Designing a minibinder for photosystem I assembly protein Ycf3

How does a small protein cover a surface that is partly oily and partly charged? This site on photosystem I assembly protein Ycf3 mixes aliphatic and aromatic side chains with polar ones, mostly along helices. A binder must shield the nonpolar groups from water without stranding the polar ones, all while holding its own shape. Ours has 65 residues, arranged as two helices with short loops.

The target sequence: MPRSQRNDNFIDKSFTVMADLILKVLPTNRRAKEAFAYYRDGMSAQADGEYAEALENYEEALKLEDDPNDKAFILYNMALVFASNGEHAKALDLYSQALELNSKMPQALNNMAVIHHHLGSIAEEQGDADEADRRYDQAADFWGKAIRLAPNNYIEALNWLKTSGRGSADVYF

The starting binder: SSLYTKSEVEQAYKKFLEKQEKKIKELMKELDEVVENDDDMSNEELKKKLEKIKKEISEVKSLLQ

Every structure here is a computed model, and every effect on binding is predicted from those models rather than measured. Each candidate is made from and compared with the working design, the best so far, which is initially the starting binder.

1. What does L50Q do in the binder's second helix? It is predicted to weaken binding. Leu50 rests against the target's Val25 and Leu26, whereas the glutamine variant cannot be placed reliably, so its contacts are unknown. A polar amide is probably a poor partner for two hydrocarbon side chains.

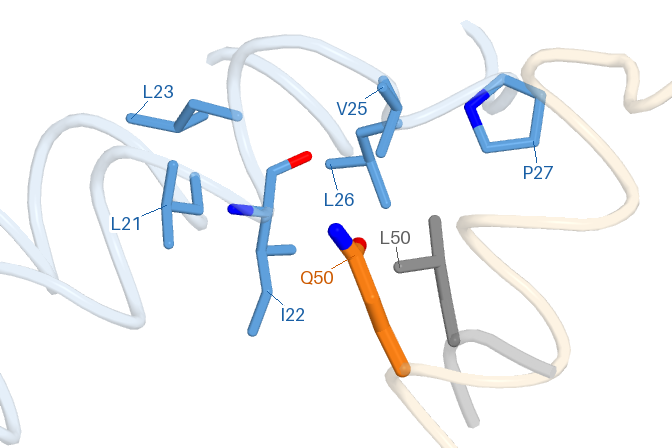
L50Q laid onto the earlier design's pose, with the old side chain in gray, the new one in orange, and target residues including Val25 and Leu26 in blue. Dashes in these pictures mark polar contacts in a single prediction; a bond that most other predictions lack is treated as absent in the text.

2. How does F16A, in the first helix, compare? Predicted affinity is lower. The binder's Phe16 lies against target Asn153, and no dependable pose emerges with alanine. Cutting the ring back to a methyl group likely removes surface that helps seat this part of the helix.

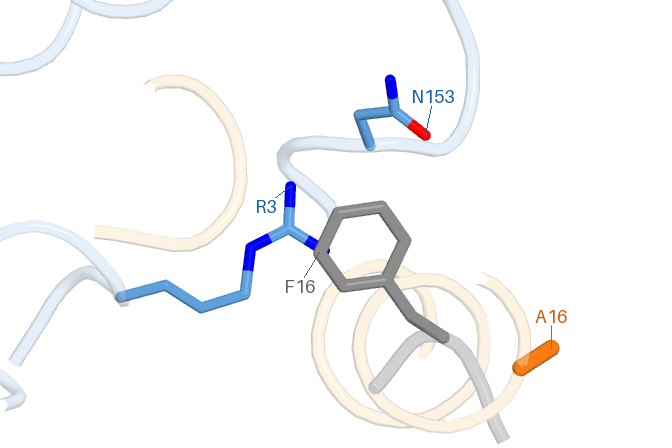
F16A overlaid on the earlier pose, with target Arg3 and Asn153.

3. What about V35M, farther along that helix? This mutation is predicted to weaken binding. Val35 meets the target's Leu21 and Val25, while the methionine variant's placement is uncertain. Both side chains are nonpolar, so the difference may lie in shape, with compact valine fitting where a longer, more flexible chain does not.

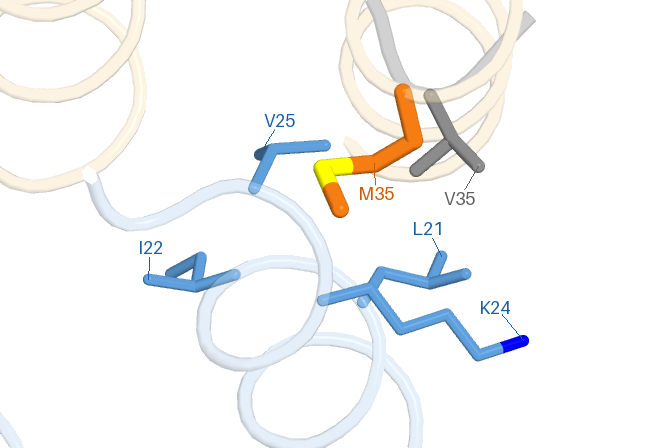
V35M overlaid on the earlier pose, with target Leu21, Ile22, Lys24 and Val25.

4. What happens with S58M in the second helix? Predicted affinity is much higher, and this candidate becomes the working design. Ser58 reaches only the target's Phe73, but methionine also reaches Tyr39 and Asp70. Its flexible, sulfur-containing chain suits aromatic rings and plausibly fills space that serine leaves open. The gain comes even though the binder's Val35 loses target Leu21, and its Asp38 and Leu46 ease away from target Val25.

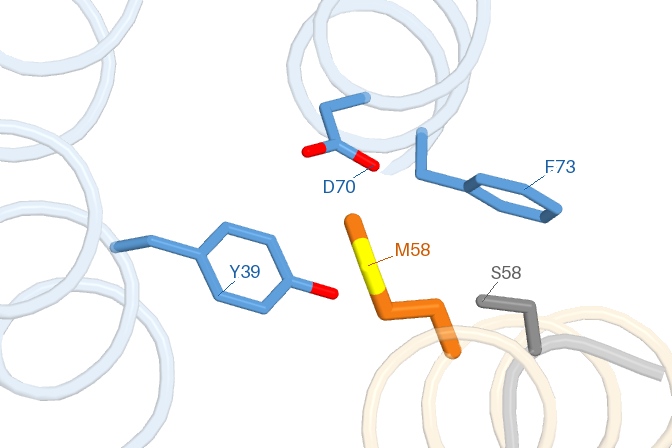
S58M with target Tyr39, Asp70 and Phe73.

5. Does L63T, near the binder's C-terminus, make a difference? Predicted affinity is about the same, so leucine stays. Either side chain only grazes target Gln107, which suggests that little depends on this position. The neighboring binder residue Ser62 gains a hydrogen bond to Gln107, without evident benefit.

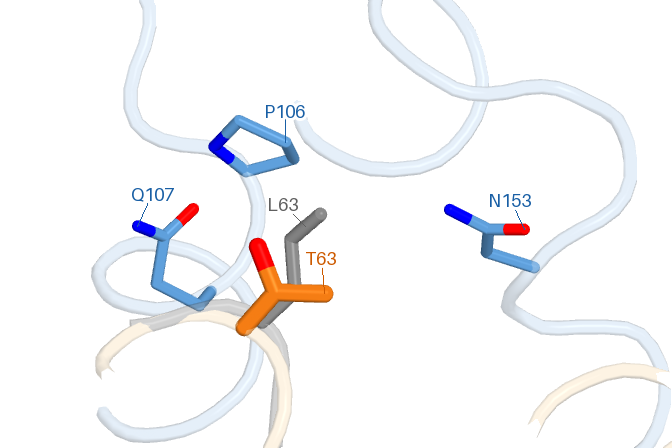
L63T with target Pro106, Gln107 and Asn153.

6. How does D38F fare, late in the first helix? It is predicted to weaken binding sharply. Asp38 only brushes target Val25 in the working design, and the phenylalanine variant has no reliable pose. A nonpolar neighbor might seem to invite a ring, but this one may be too bulky or too exposed to water.

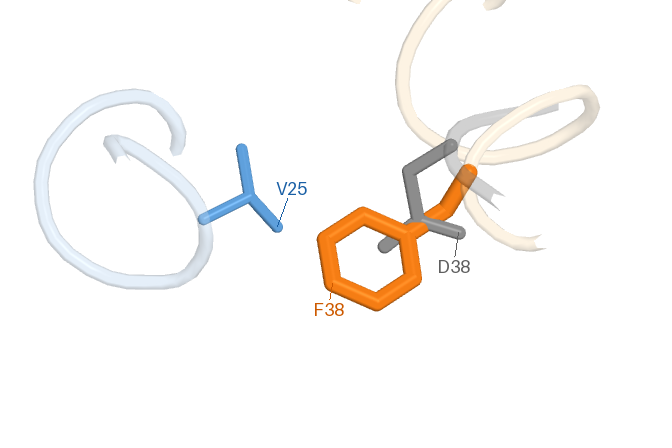
D38F overlaid on the earlier pose, with target Val25.

7. What follows from L50W in the second helix? Predicted affinity falls. Tryptophan keeps leucine's contacts with target Val25 and Leu26 and adds Ile22 and Pro27, but the binder's Asn43 and Lys47 both lose hold of that proline. The large ring may displace its neighbors. Together with the glutamine result, this suggests that position 50 prefers a nonpolar side chain of moderate size.

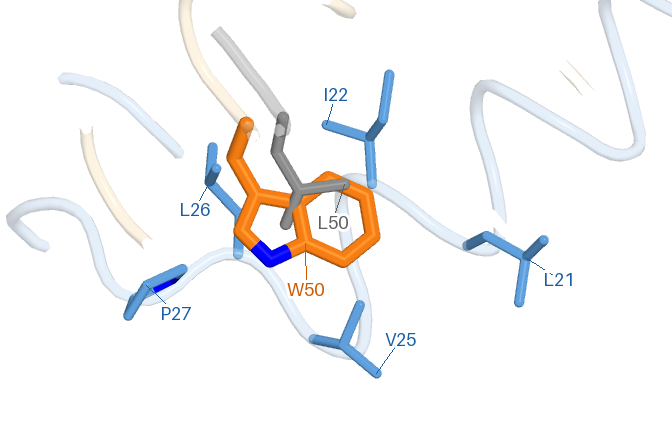
L50W with target Leu21, Ile22, Val25, Leu26 and Pro27.

8. And I53V, one turn along? Predicted binding is essentially unchanged, and the mutation is not kept. Isoleucine and valine both make only glancing contact with target Ile22, so removing one carbon presumably takes little from the interface.

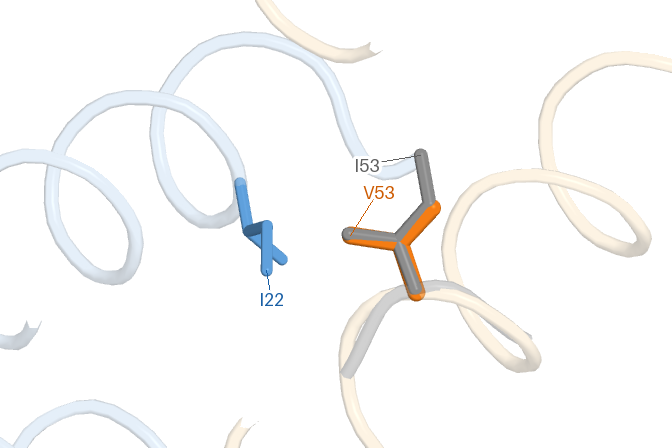
I53V with target Ile22.

9. What is the effect of K47Q, early in the second helix? Predicted affinity holds level, and lysine remains. Glutamine sits against target Pro27 just as lysine does, suggesting that this contact needs no positive charge. New contacts from the binder's Ser62 and Leu63 to target Gln107 bring no clear advantage.

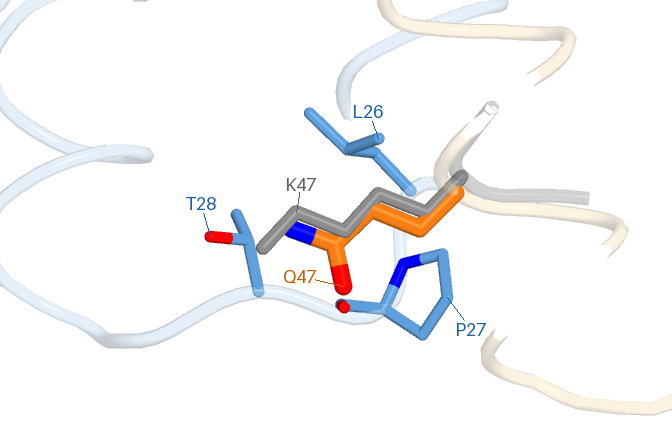
K47Q with target Leu26, Pro27 and Thr28.

10. Does L27I, a swap of isomers in the first helix, matter? It makes little difference to predicted affinity and is set aside. Isoleucine settles against target Met18, which leucine only skims. The binder's Lys55 also gains salt bridges to target Asp67 and Asp70, while its Met28 loses target Val17. Contacts can evidently rearrange without a net gain.

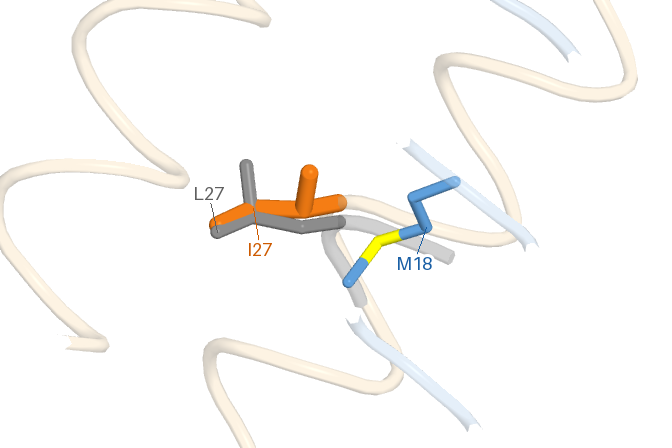
L27I with target Met18.

11. How does the design respond to I24P, in the middle of the first helix? Predicted affinity is far lower. Ile24 nestles against the target's Ile11 and Phe15, and the proline variant cannot be positioned with confidence. Proline lacks the backbone hydrogen that helical hydrogen bonding needs, so it probably distorts the helix as well as removing a useful nonpolar side chain.

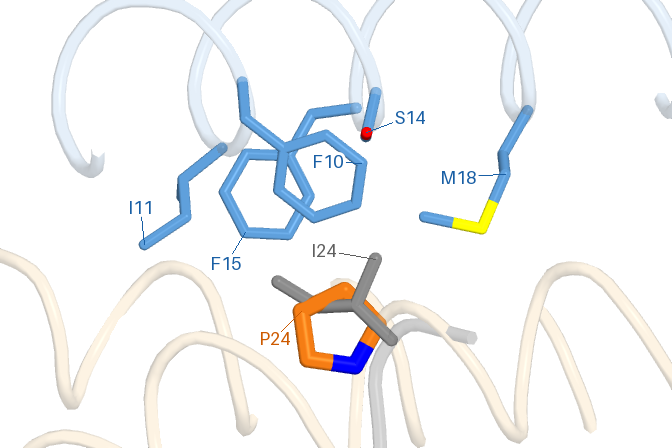
I24P overlaid on the earlier pose, with target residues including Ile11 and Phe15.

12. What comes of K54S in the second helix? It is predicted to weaken binding greatly. Lys54 lies along the target's Ile22 and Phe36 and forms a salt bridge with Asp70. Serine keeps only Phe36, and new salt bridges from binder Lys55 to target Asp67 and Asp70 do not make up the difference. Lost reach, lost charge or both could be responsible, since this mutation changes them together.

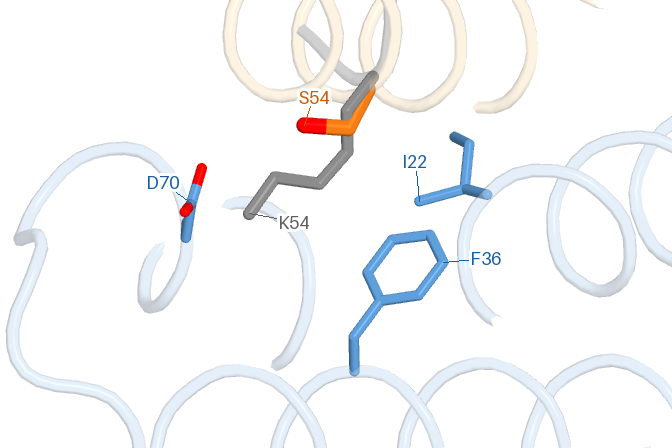
K54S with target Ile22, Phe36 and Asp70.

13. Where does L31F, in the first helix, leave the design? Its predicted affinity is lower. Leu31 fits among the target's Met18, Leu21 and Ile22, and phenylalanine extends that reach to Val25. However, binder residues Ile24, Met28 and Val35 lose target Phe15, Val17 and Val25, respectively. Despite some new contacts elsewhere, the ring appears to disturb the fit along this nonpolar face.

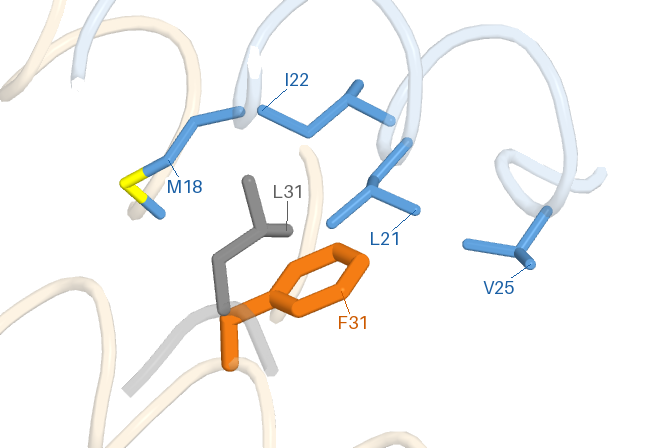
L31F with target Met18, Leu21, Ile22 and Val25.

14. What does E21A do in the same helix? The models predict weaker binding. Glu21 makes only faint contact with target Asn7 and Ile11, and alanine has no lasting partner on the target. So small a change in contacts does not readily explain the result.

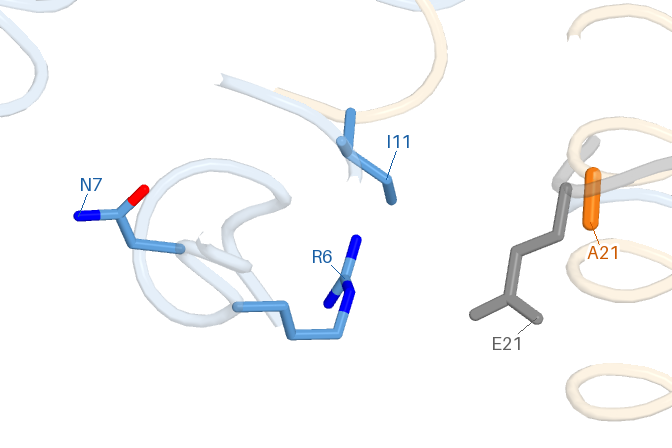
E21A with target Arg6, Asn7 and Ile11.

15. How does K14W, earlier in that helix, turn out? Predicted affinity hardly moves, and the working design stands. Lys14 has no consistent target contact, while tryptophan lies against target Arg3. Aromatic rings often pair well with arginine, but this arginine sits in a terminal loop whose mobility may limit the benefit.

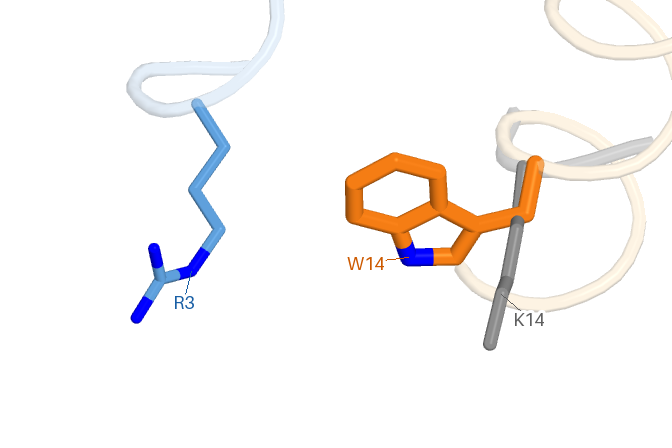
K14W with target Arg3.

16. What about D38K, late in the first helix? It is predicted to strengthen binding and joins S58M in the working design. Lysine rests against target Val25, which aspartate scarcely reaches, and binder Lys55 gains salt bridges to target Asp67 and Asp70. Those bridges also appear in candidates that do not improve, so they are unlikely to be the whole explanation. Unlike phenylalanine at this position, lysine offers a flexible hydrocarbon stem with a tip that can remain in water, which may suit the edge of a nonpolar patch.

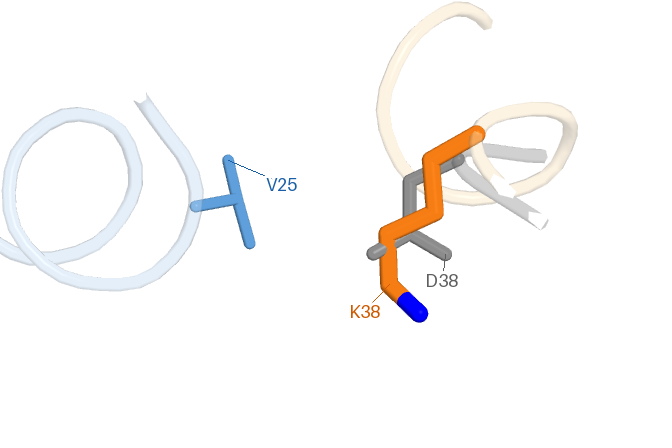
D38K with target Val25.

17. Does L3I, in the binder's N-terminal loop, change anything? Predicted affinity is similar, so leucine is retained. Both isomers touch the target's Asn159, Lys162 and Thr163, suggesting that this spot accepts either branching pattern. Binder Val9 loses its contact with target Glu156 at no apparent cost.

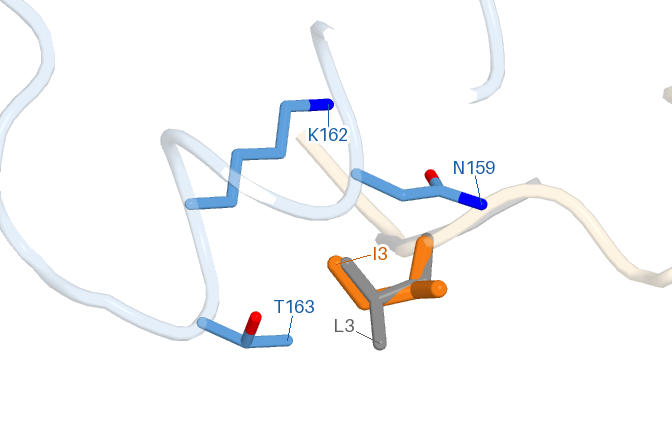
L3I with target Asn159, Lys162 and Thr163.

18. What happens with K54N in the second helix? Predicted binding stays about level, and the mutation is not carried forward. In the current working design, Lys54 touches target Phe36 and pairs with Asp70. Asparagine gives up the salt bridge but touches both Phe36 and Ile22 on the target. The charge therefore seems dispensable here, and serine's poor showing may reflect its shorter reach, although serine is tested in a design that lacks D38K.

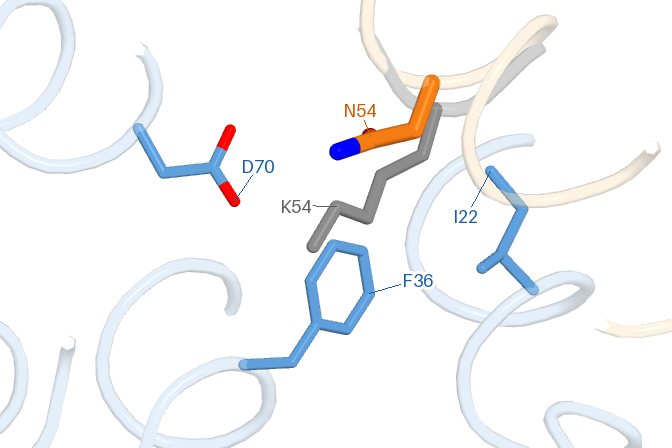
K54N with target Ile22, Phe36 and Asp70.

19. How does K61Y fare, late in the second helix? Predicted affinity is higher, and the mutation enters the working design. Tyrosine preserves lysine's contacts with target Phe15 and Met43, adds Ile11, and hydrogen bonds to the target backbone at Ile11 and Phe15. A ring tipped with a hydroxyl plausibly satisfies both the nonpolar side chains and the polar backbone. Meanwhile, binder Ile24 and Val60 lose contact with Phe15, and binder Glu21 settles against Ile11, close to the like charge of target Asp8.

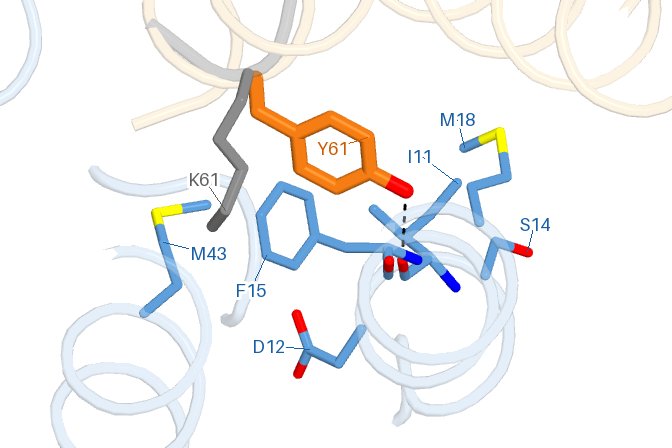
K61Y with target residues including Ile11, Phe15 and Met43.

The best design overall is S58M+D38K+K61Y. Its predicted affinity is much higher than that of the starting binder, and its interface is modelled with confidence.

Its sequence: SSLYTKSEVEQAYKKFLEKQEKKIKELMKELDEVVENKDDMSNEELKKKLEKIKKEIMEVYSLLQ

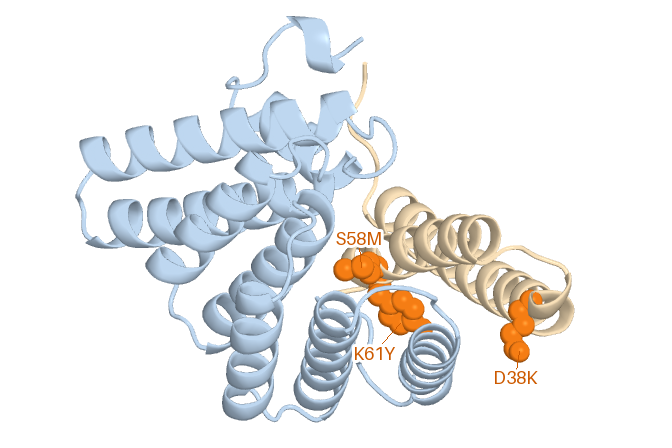
The whole final complex, with the target in pale blue, the binder in pale orange, and the side chains changed by S58M+D38K+K61Y as orange spheres.

What, then, does Ycf3 want from a binder? The predictions favor medium-sized aliphatic side chains at binder positions 24, 31, 35 and 50, facing the target's nonpolar stretch from Ile11 to Leu26. They favor methionine at 58, the largest single gain, against target Tyr39 and Phe73, and tyrosine at 61, where nonpolar contact combines with backbone hydrogen bonds. Position 38 does best with a long, flexible lysine beside target Val25, and position 54 seems to need enough reach toward target Ile22 and Phe36 more than it needs a charge. The binder's Phe16 and Glu21 are worth keeping, while positions 3, 14, 27, 47, 53 and 63 tolerate the one replacement tried at each.

The predictions disfavor larger side chains at 31, 35 and 50, a polar one at 50, phenylalanine at 38, proline within the helix at 24, and trimming 16, 21 or 54 to a very small residue. On this surface, added contact seems to help only where the new side chain has room to fit.